A nanobody against a bacterial HEPN domain-containing protein

The surface this nanobody covered was a largely helical patch of a bacterial HEPN domain-containing protein, where charged and polar side chains sat among leucines and an alanine. Every structure and binding effect here came from computation, and none was measured.

The target sequence was: MSFLTHCERGRSCMSDLDHARQMLAIARRDLKALGGMLDTDIFAYEIFGFHAQQAVEKTLKAWIAALGGSYGFTHDLGLLLDTLKNLGVDCSRFSDLPDLTIFAVHFRYDDAGDDCGFPEREEVLEKVAELVTHIEQILS

The starting nanobody was: QVQLQESGGGLVQPGGSLRLSCAASGSVSSIYGVGWYRQPPGKQREWVATIFRRGSIYYADSVKGRFAISRDNAKNTVYLQMNDLKPEDTAVYYCNAQSIYDESWGQGTQVTVSS

Predicted structure:
């Protein structure tokens, strides 16, 4: 690892890879929190969905940063995946994830106990965990 | 809750092989992924490989082509076959289970690669 950044003390700035690793660490915290939100009597699906969206968003931003790309302030997972595609990445295995965008874009108070029509929480958790691990591989 | 027991570590010469085992017990049906991590002397723990319930497998770049992760569902055991071992592979190796309710770690097994 080279210290070619122009920082005052060499440690006051993060490289693009260090930034990506920091975002991934935060995404892993969100993933762990998803495990704690599987109890449908305690947590509305929208709460689970919001944290799932946050984990995915941070992970995709980490991926973009690791490739030297740029991203704007956005919660749109489809836009982030399009950015990765334009950087030459095959994201087809993660094409389901943009559906989570709704949980961060529109704040809704609706029937918290009704999971009808949404994917099972365990399935979402497993897909998010796979994405996080995929980026961990890339940053290894 | 899930309990993990690693085994198979030891002393081996460079170029040698070892197979680590991670046997899971308890609430094993809740496990959706099992990973191996290692902590080299004086360094932070680093990810090595992961196998998911659905069969996807991932490796750190440093071990690709030399290490192979696999699972025996009948025994609730995940294996890490380590070939062409190098001195930089010396570490305590930890098994990690990602389950629906929590994350579990084994106590670790020492791998030492030395002539």
């Amino acid at each position: 690892m080279s210290f070619l950044t122009h920082c005052e003390r060499g440690r006051s700035c993060m490289s693009d890879l260090d930034h990506a690793r920091q975002m991934l660490a935060i995404a892993r915290r969100d993933l762990k929190a998803l495990g704690g939100m599987l109890d449908t009597d305690i947590f509305a699906y929208e709460i689970f969905g919001f944290h799932a969206q946050q984990a995915v968003e941070k992970t995709l931003k980490a991926w973009i940063a690791a490739l030297g790309g740029s991203y704007g302030f956005t919660h749109d997972l489809g836009l982030l995946l399009d950015t990765l595609k334009n950087l030459g990445v095959d994201c087809s295995r993660f094409s389901d994830l943009p559906d989570l965008t709704i949980f961060a874009v529109h704040f809704r108070y609706d029937d918290a106990g009704d999971d009808c029509g949404f994917p099972e929480r365990e399935e979402v958790l497993e897909k998010v965990a796979e994405l996080v691990t995929h980026i961990e591989q890339i940053l290894s | 809750q899930v309990q993990l027991q690693e085994s198979g570590g030891g002393l081996v010469q460079p170029g040698g092989s070892l197979r680590l085992s991670c046997a899971a017990s308890g609430s094993v049906s809740s496990i959706y992924g099992v990973g191996w991590y290692r902590q080299p002397p004086g360094k932070q723990r680093e990810w090595v490989a992961t196998i998911f319930r659905r069969g996807s497998i991932y490796y750190a770049d440093s071990v690709k082509g030399r290490f192979a992760i696999s699972r025996d569902n009948a025994k609730n055991t995940v294996y890490l076959q380590m070939n062409d071992l190098k001195p930089e592979d010396t570490a305590v190796y930890y098994c990690n289970a990602q389950s629906i309710y929590d994350e579990s770690w084994g106590q670790g097994t020492q791998v030492t690669v030395s002539s």

Positions were numbered sequentially along each chain, without an antibody numbering scheme. At the outset, the binder's CDR1 and CDR2 loops lay against target residues from L125 to H134, with CDR3 and framework residues alongside. Each candidate was made from, and compared with, the best design so far, called the parent.

Candidate 1 changed Y to V at position 32 in CDR1 and Y to W at position 101 in CDR3. Y32 had rested on target L125, E126 and A129, while Y101 only grazed G35. Mutated this way, the binder was predicted to bind less strongly. No reliable pose emerged, and either the smaller valine or the bulkier tryptophan could have been responsible.

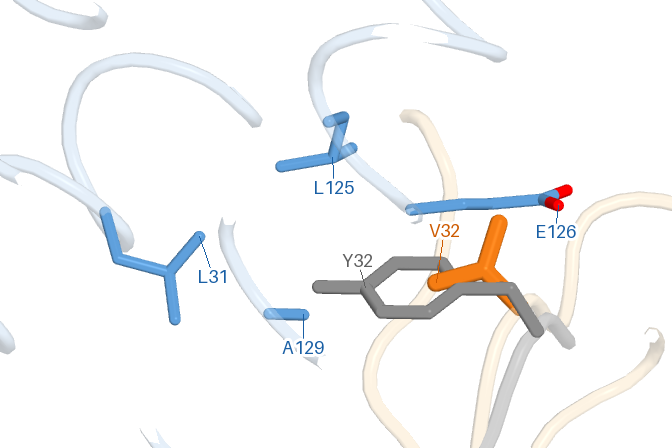
Y to V at position 32, near L125, E126 and A129, with the old side chain gray, the new one orange and target residues blue. These views use one predicted model apiece and draw its polar contacts as dashes; the text counts only contacts that most of the models share.

Candidate 2 changed Y to L at position 58 in CDR2, where the tyrosine had hydrogen-bonded to target R93 and touched E130, T133 and H134. The modelled effect was to destabilize the complex. The binder's placement became uncertain, perhaps because leucine offered this polar corner no hydrogen bond.

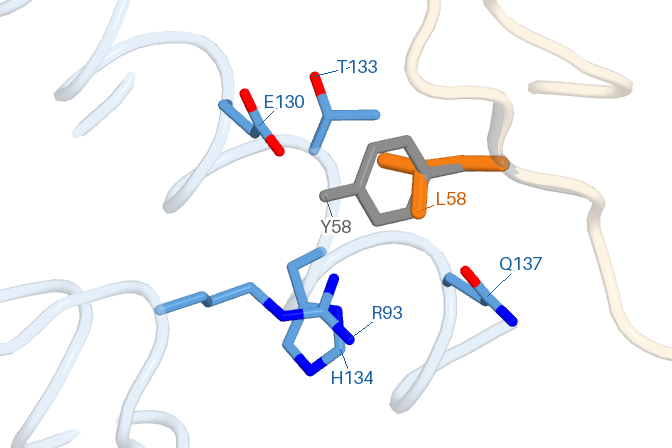
Y to L at position 58, overlaid on the parent's pose near R93, E130, T133 and H134.

Candidate 3 changed Q to I at position 98, a CDR3 residue that had merely brushed target A129. Afterwards the binder was expected to hold on far more loosely than its parent. It found no convincing pose, and so faint an original contact did not explain the loss.

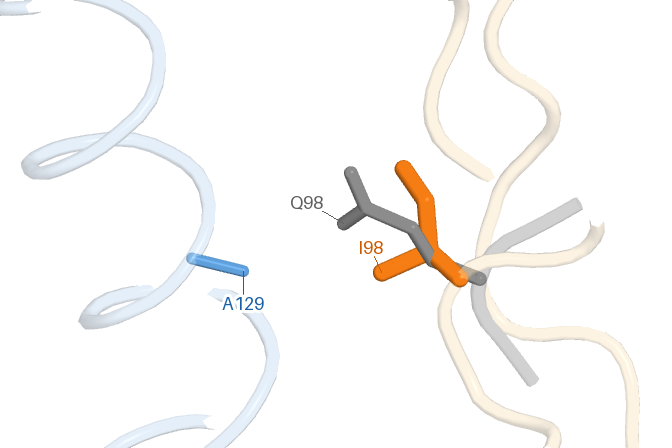
Q to I at position 98, beside target A129.

Candidate 4 changed Y to L at position 32 alone, replacing the ring that lay on target L125, E126 and A129. With leucine, the binder held the target much less firmly in the model. Its pose was unresolved, suggesting that hydrophobicity could not stand in for tyrosine's flat ring and hydroxyl.

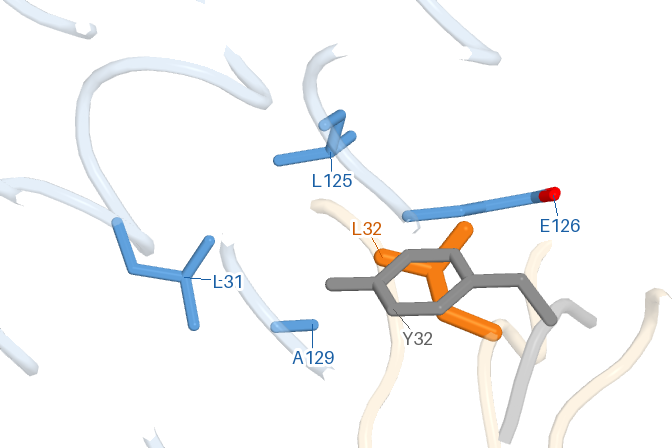
Y to L at position 32, with target L31, L125, E126 and A129.

Candidate 5 changed I to T at position 100 in CDR3, which had leaned on target L38 and E122. This binder was predicted to bind far less strongly. It could not be placed with confidence, and the smaller, more polar threonine probably covered the target's leucine poorly.

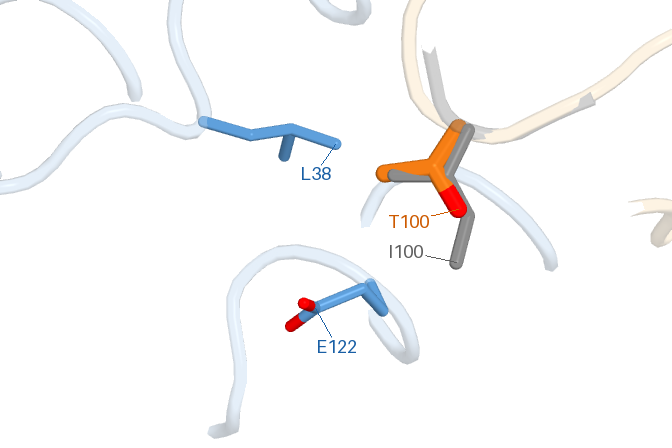
I to T at position 100, overlaid on the parent's pose beside L38 and E122.

Candidate 6 changed Y to E at position 32 and R to T at position 53 in CDR2. Both had touched target E126, the tyrosine by packing and the arginine through a salt bridge. Together the mutations destabilized the computed complex. No dependable pose remained. Adding negative charge and removing positive charge near a glutamate could each have hurt.

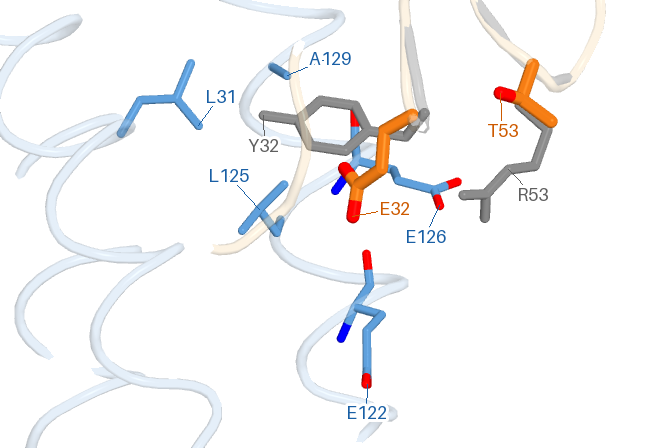
Y to E at position 32 and R to T at position 53, overlaid on the parent's pose near L125, E126 and A129.

Candidate 7 changed Y to E at position 58 and S to G at position 99 in CDR3. Y58 had hydrogen-bonded to target R93 and lain on E130, T133 and H134, whereas S99 had no lasting contact. The binder was then expected to hold on far more tightly, and it became the parent. E58 formed a salt bridge with R93 and hydrogen bonds to H134 and Q137, while G99 just skimmed R28.

The pose also shifted. The binder's Y32 left L125 and gained hydrogen bonds to R28 and T133, its T50 bonded to Q137, and its framework W47 left E136 and S140. A carboxylate plausibly suited the arginine and its polar neighbours, but glycine's flexibility might also have helped.

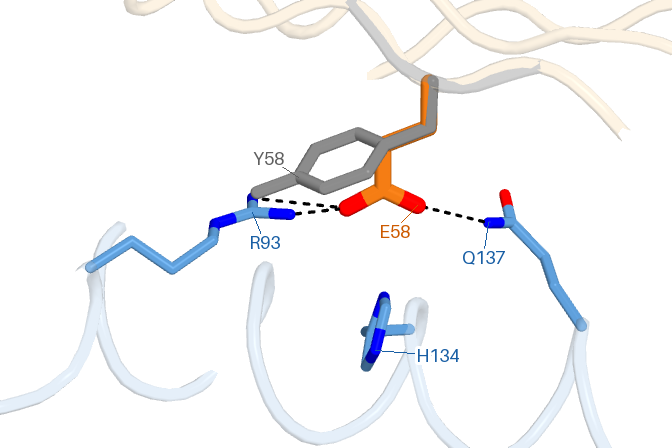
Y to E at position 58, with the earlier binder overlaid on this candidate's pose near R93, H134 and Q137.

Candidate 8 changed E to L at position 58, which had engaged target R93, H134 and Q137, and retained G99. With this mutation, the modelled binder held the target far less firmly. It had no trustworthy pose, so the glycine was evidently not enough with a nonpolar residue at 58.

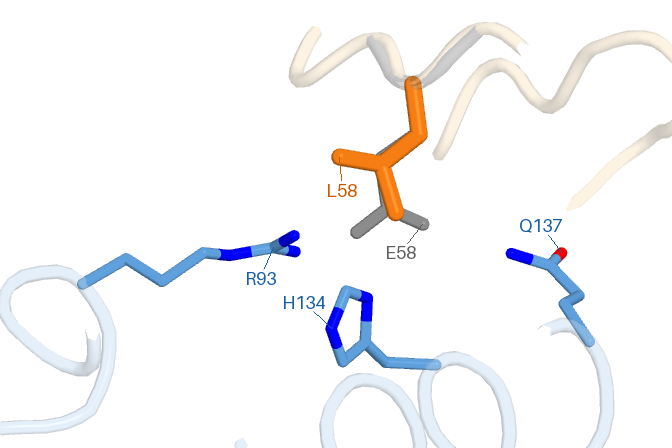
E to L at position 58, overlaid on the parent's pose near R93, H134 and Q137.

Candidate 9 changed R to S at position 54 in CDR2. The arginine had touched target E126 and formed a salt bridge with E130, but sat close to the positive K127. The mutant was predicted to bind more strongly and became the parent. S54 hydrogen-bonded to E130; elsewhere, the binder's Y101 settled against K32 and its S56 lost a hydrogen bond to R93. Serine probably relieved the charge repulsion while still engaging E130.

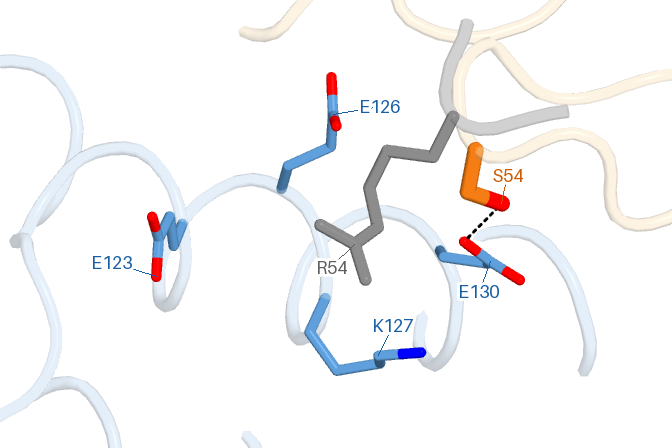
R to S at position 54, with target E126, K127 and E130.

Candidate 10 changed F to Y at position 52 in CDR2, whose ring had rested on target E130 and T133. The computed stability of the complex was about unchanged, and the parent stayed. Y52 kept that packing and hydrogen-bonded to Q137, but the binder's S56 lost its bond to E130, so gain and loss may have cancelled.

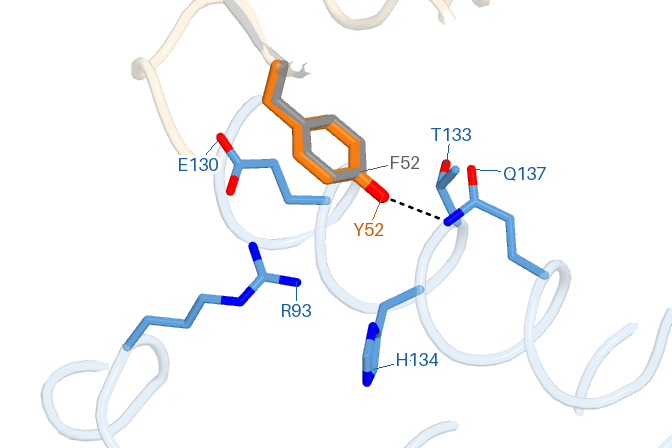
F to Y at position 52, with target E130, T133 and Q137.

Candidate 11 changed Y to W at position 32 and F to Y at position 52. Y32 had hydrogen-bonded to target R28 and T133 and lain on E126 and A129, while F52 covered E130 and T133. This binder was expected to hold on much more loosely than the parent. Y52 kept its packing, but W32 made no stable contact, and the binder's R53 lost its salt bridge to E126. Since Y52 alone had been neutral, tryptophan was the likelier cause.

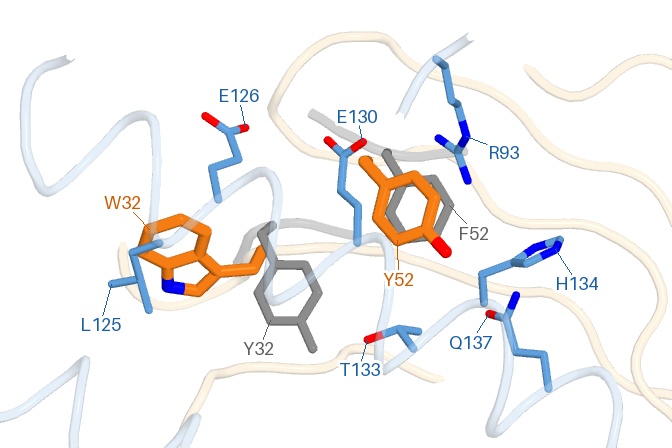
Y to W at position 32 and F to Y at position 52, near target E126, E130 and T133.

Candidate 12 changed Y to P at position 32 and F to W at position 52, the rings that together spanned target E126, A129, E130 and T133. With both mutations, the binder held the target far less firmly in the prediction. Its position was uncertain. Proline might have distorted CDR1, or tryptophan crowded the helix.

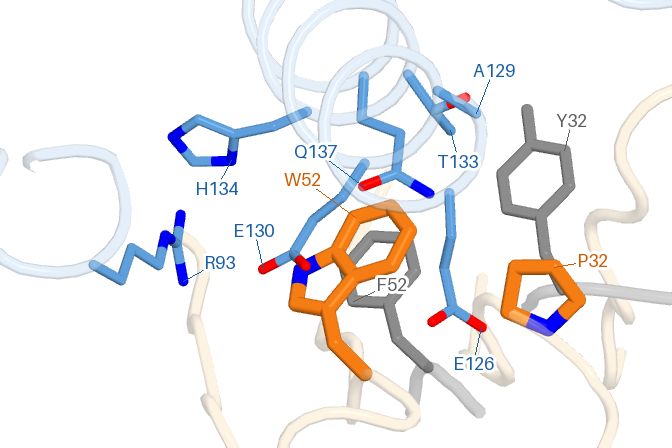
F to W at position 52 and Y to P at position 32, near target E126, A129, E130 and T133.

Candidate 13 changed T to R at position 50 and S to Y at position 54. These CDR2 residues had hydrogen-bonded to target Q137 and E130, respectively. The binder was predicted to bind far less strongly. It took a different pose, with R50 bonding to the backbone of G117 and Y54 to D76 and the backbone of D99. The larger side chains may not have fitted the original site.

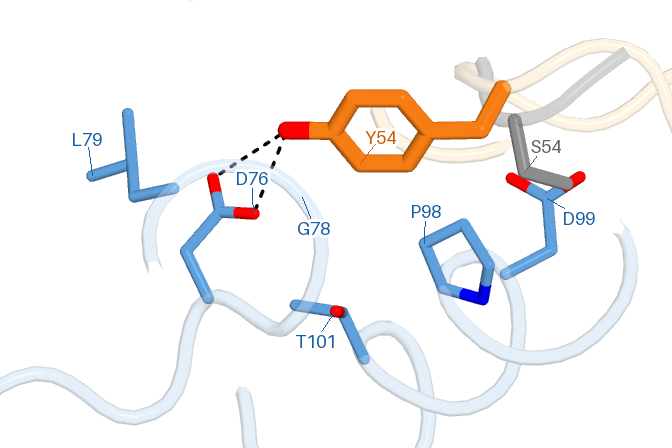
S to Y at position 54, with the parent overlaid on this candidate's pose near D76, G78, P98 and D99.

Candidate 14 changed T to S at position 50, the partner of target Q137, and R to E at position 53, the salt-bridge partner of E126. The pair greatly destabilized the modelled complex. No clear pose was found. Repulsion between E53 and E126 seemed the likelier reason, though neither mutation was tried alone.

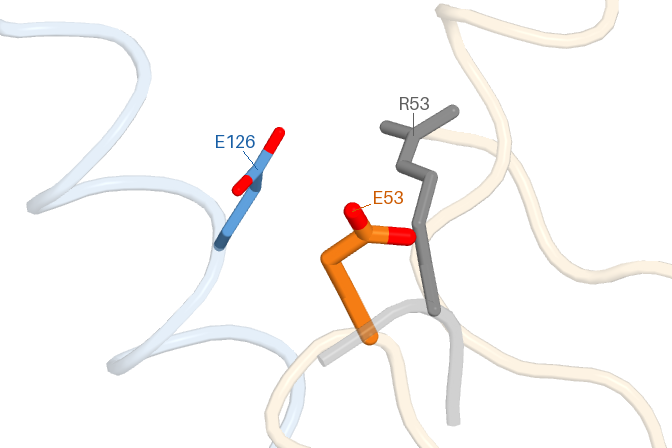
R to E at position 53, beside target E126.

Candidate 15 changed Y to K at position 32 and Y to E at position 101. Y32 had bonded to target R28 and T133, while Y101 lay on K32 and G35 and hydrogen-bonded to the backbone of G35 and G36. The binder was expected to hold on far more loosely. It lacked a credible pose, perhaps because flexible, charged side chains could not reproduce the rings' packing.

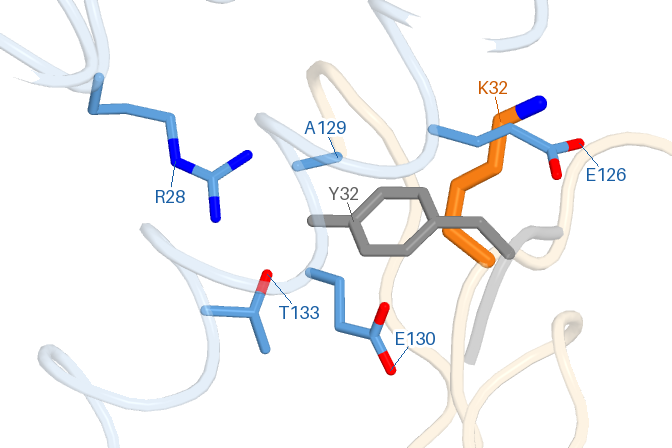
Y to K at position 32, with target R28, E126, A129 and T133.

Candidate 16 changed E to T at position 58, the partner of target R93, H134 and Q137. With threonine, the computed binder held the target less firmly. T58 only rested against H134. The binder's I100 gained contact with K32, but Y32 lost its bond to R28 and Y101 its bond to G35. Threonine probably lacked the reach and charge this corner favored.

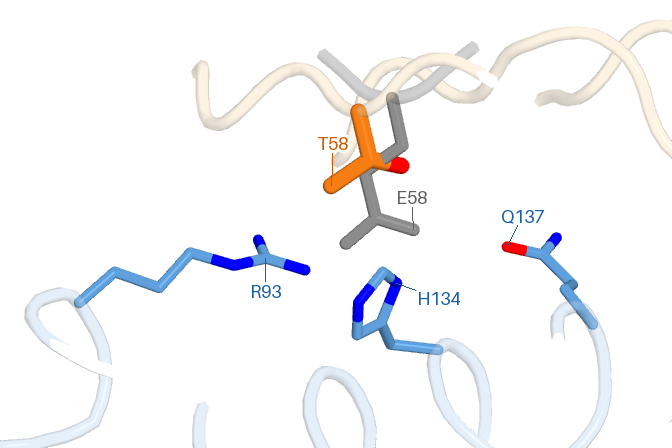
E to T at position 58, with target R93, H134 and Q137.

The best design overall was candidate 9, which carried R to S at position 54, Y to E at position 58 and S to G at position 99. It had a confidently modelled interface and was predicted to bind far more strongly than the start.

Its sequence was: QVQLQESGGGLVQPGGSLRLSCAASGSVSSIYGVGWYRQPPGKQREWVATIFRSGSIEYADSVKGRFAISRDNAKNTVYLQMNDLKPEDTAVYYCNAQGIYDESWGQGTQVTVSS

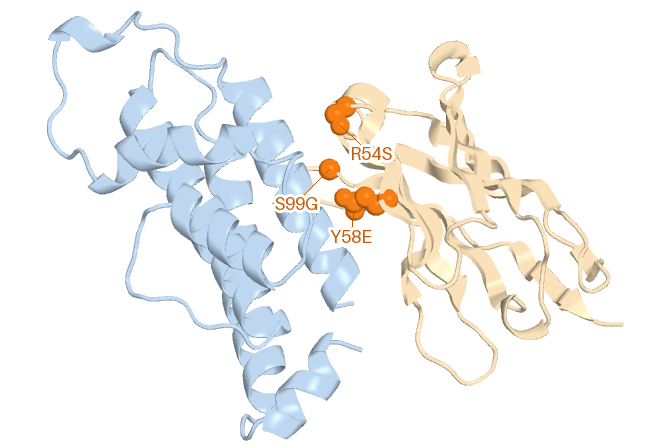
The final complex, with the target pale blue, the binder pale orange and side chains that differ from the start as orange spheres.

For this target, the predictions favored a binder with glutamate at 58, facing R93, H134 and Q137, and tyrosine at 32, bridging R28 and T133. In CDR2 they favored serine at 54 beside E130, phenylalanine or tyrosine at 52, and, on evidence from paired mutations, arginine at 53 against E126. Position 100 seemed to need a hydrophobic side chain, finally lying on L31 and L125. Y101 against K32 and G35, T50 bonding to Q137, and G99 belonged to the favored design but were never tested singly.

The predictions argued against replacing Y32 or Q98, putting leucine or threonine at 58, placing positive charge near target K127 or negative charge near E126, and enlarging positions 50 and 54 together.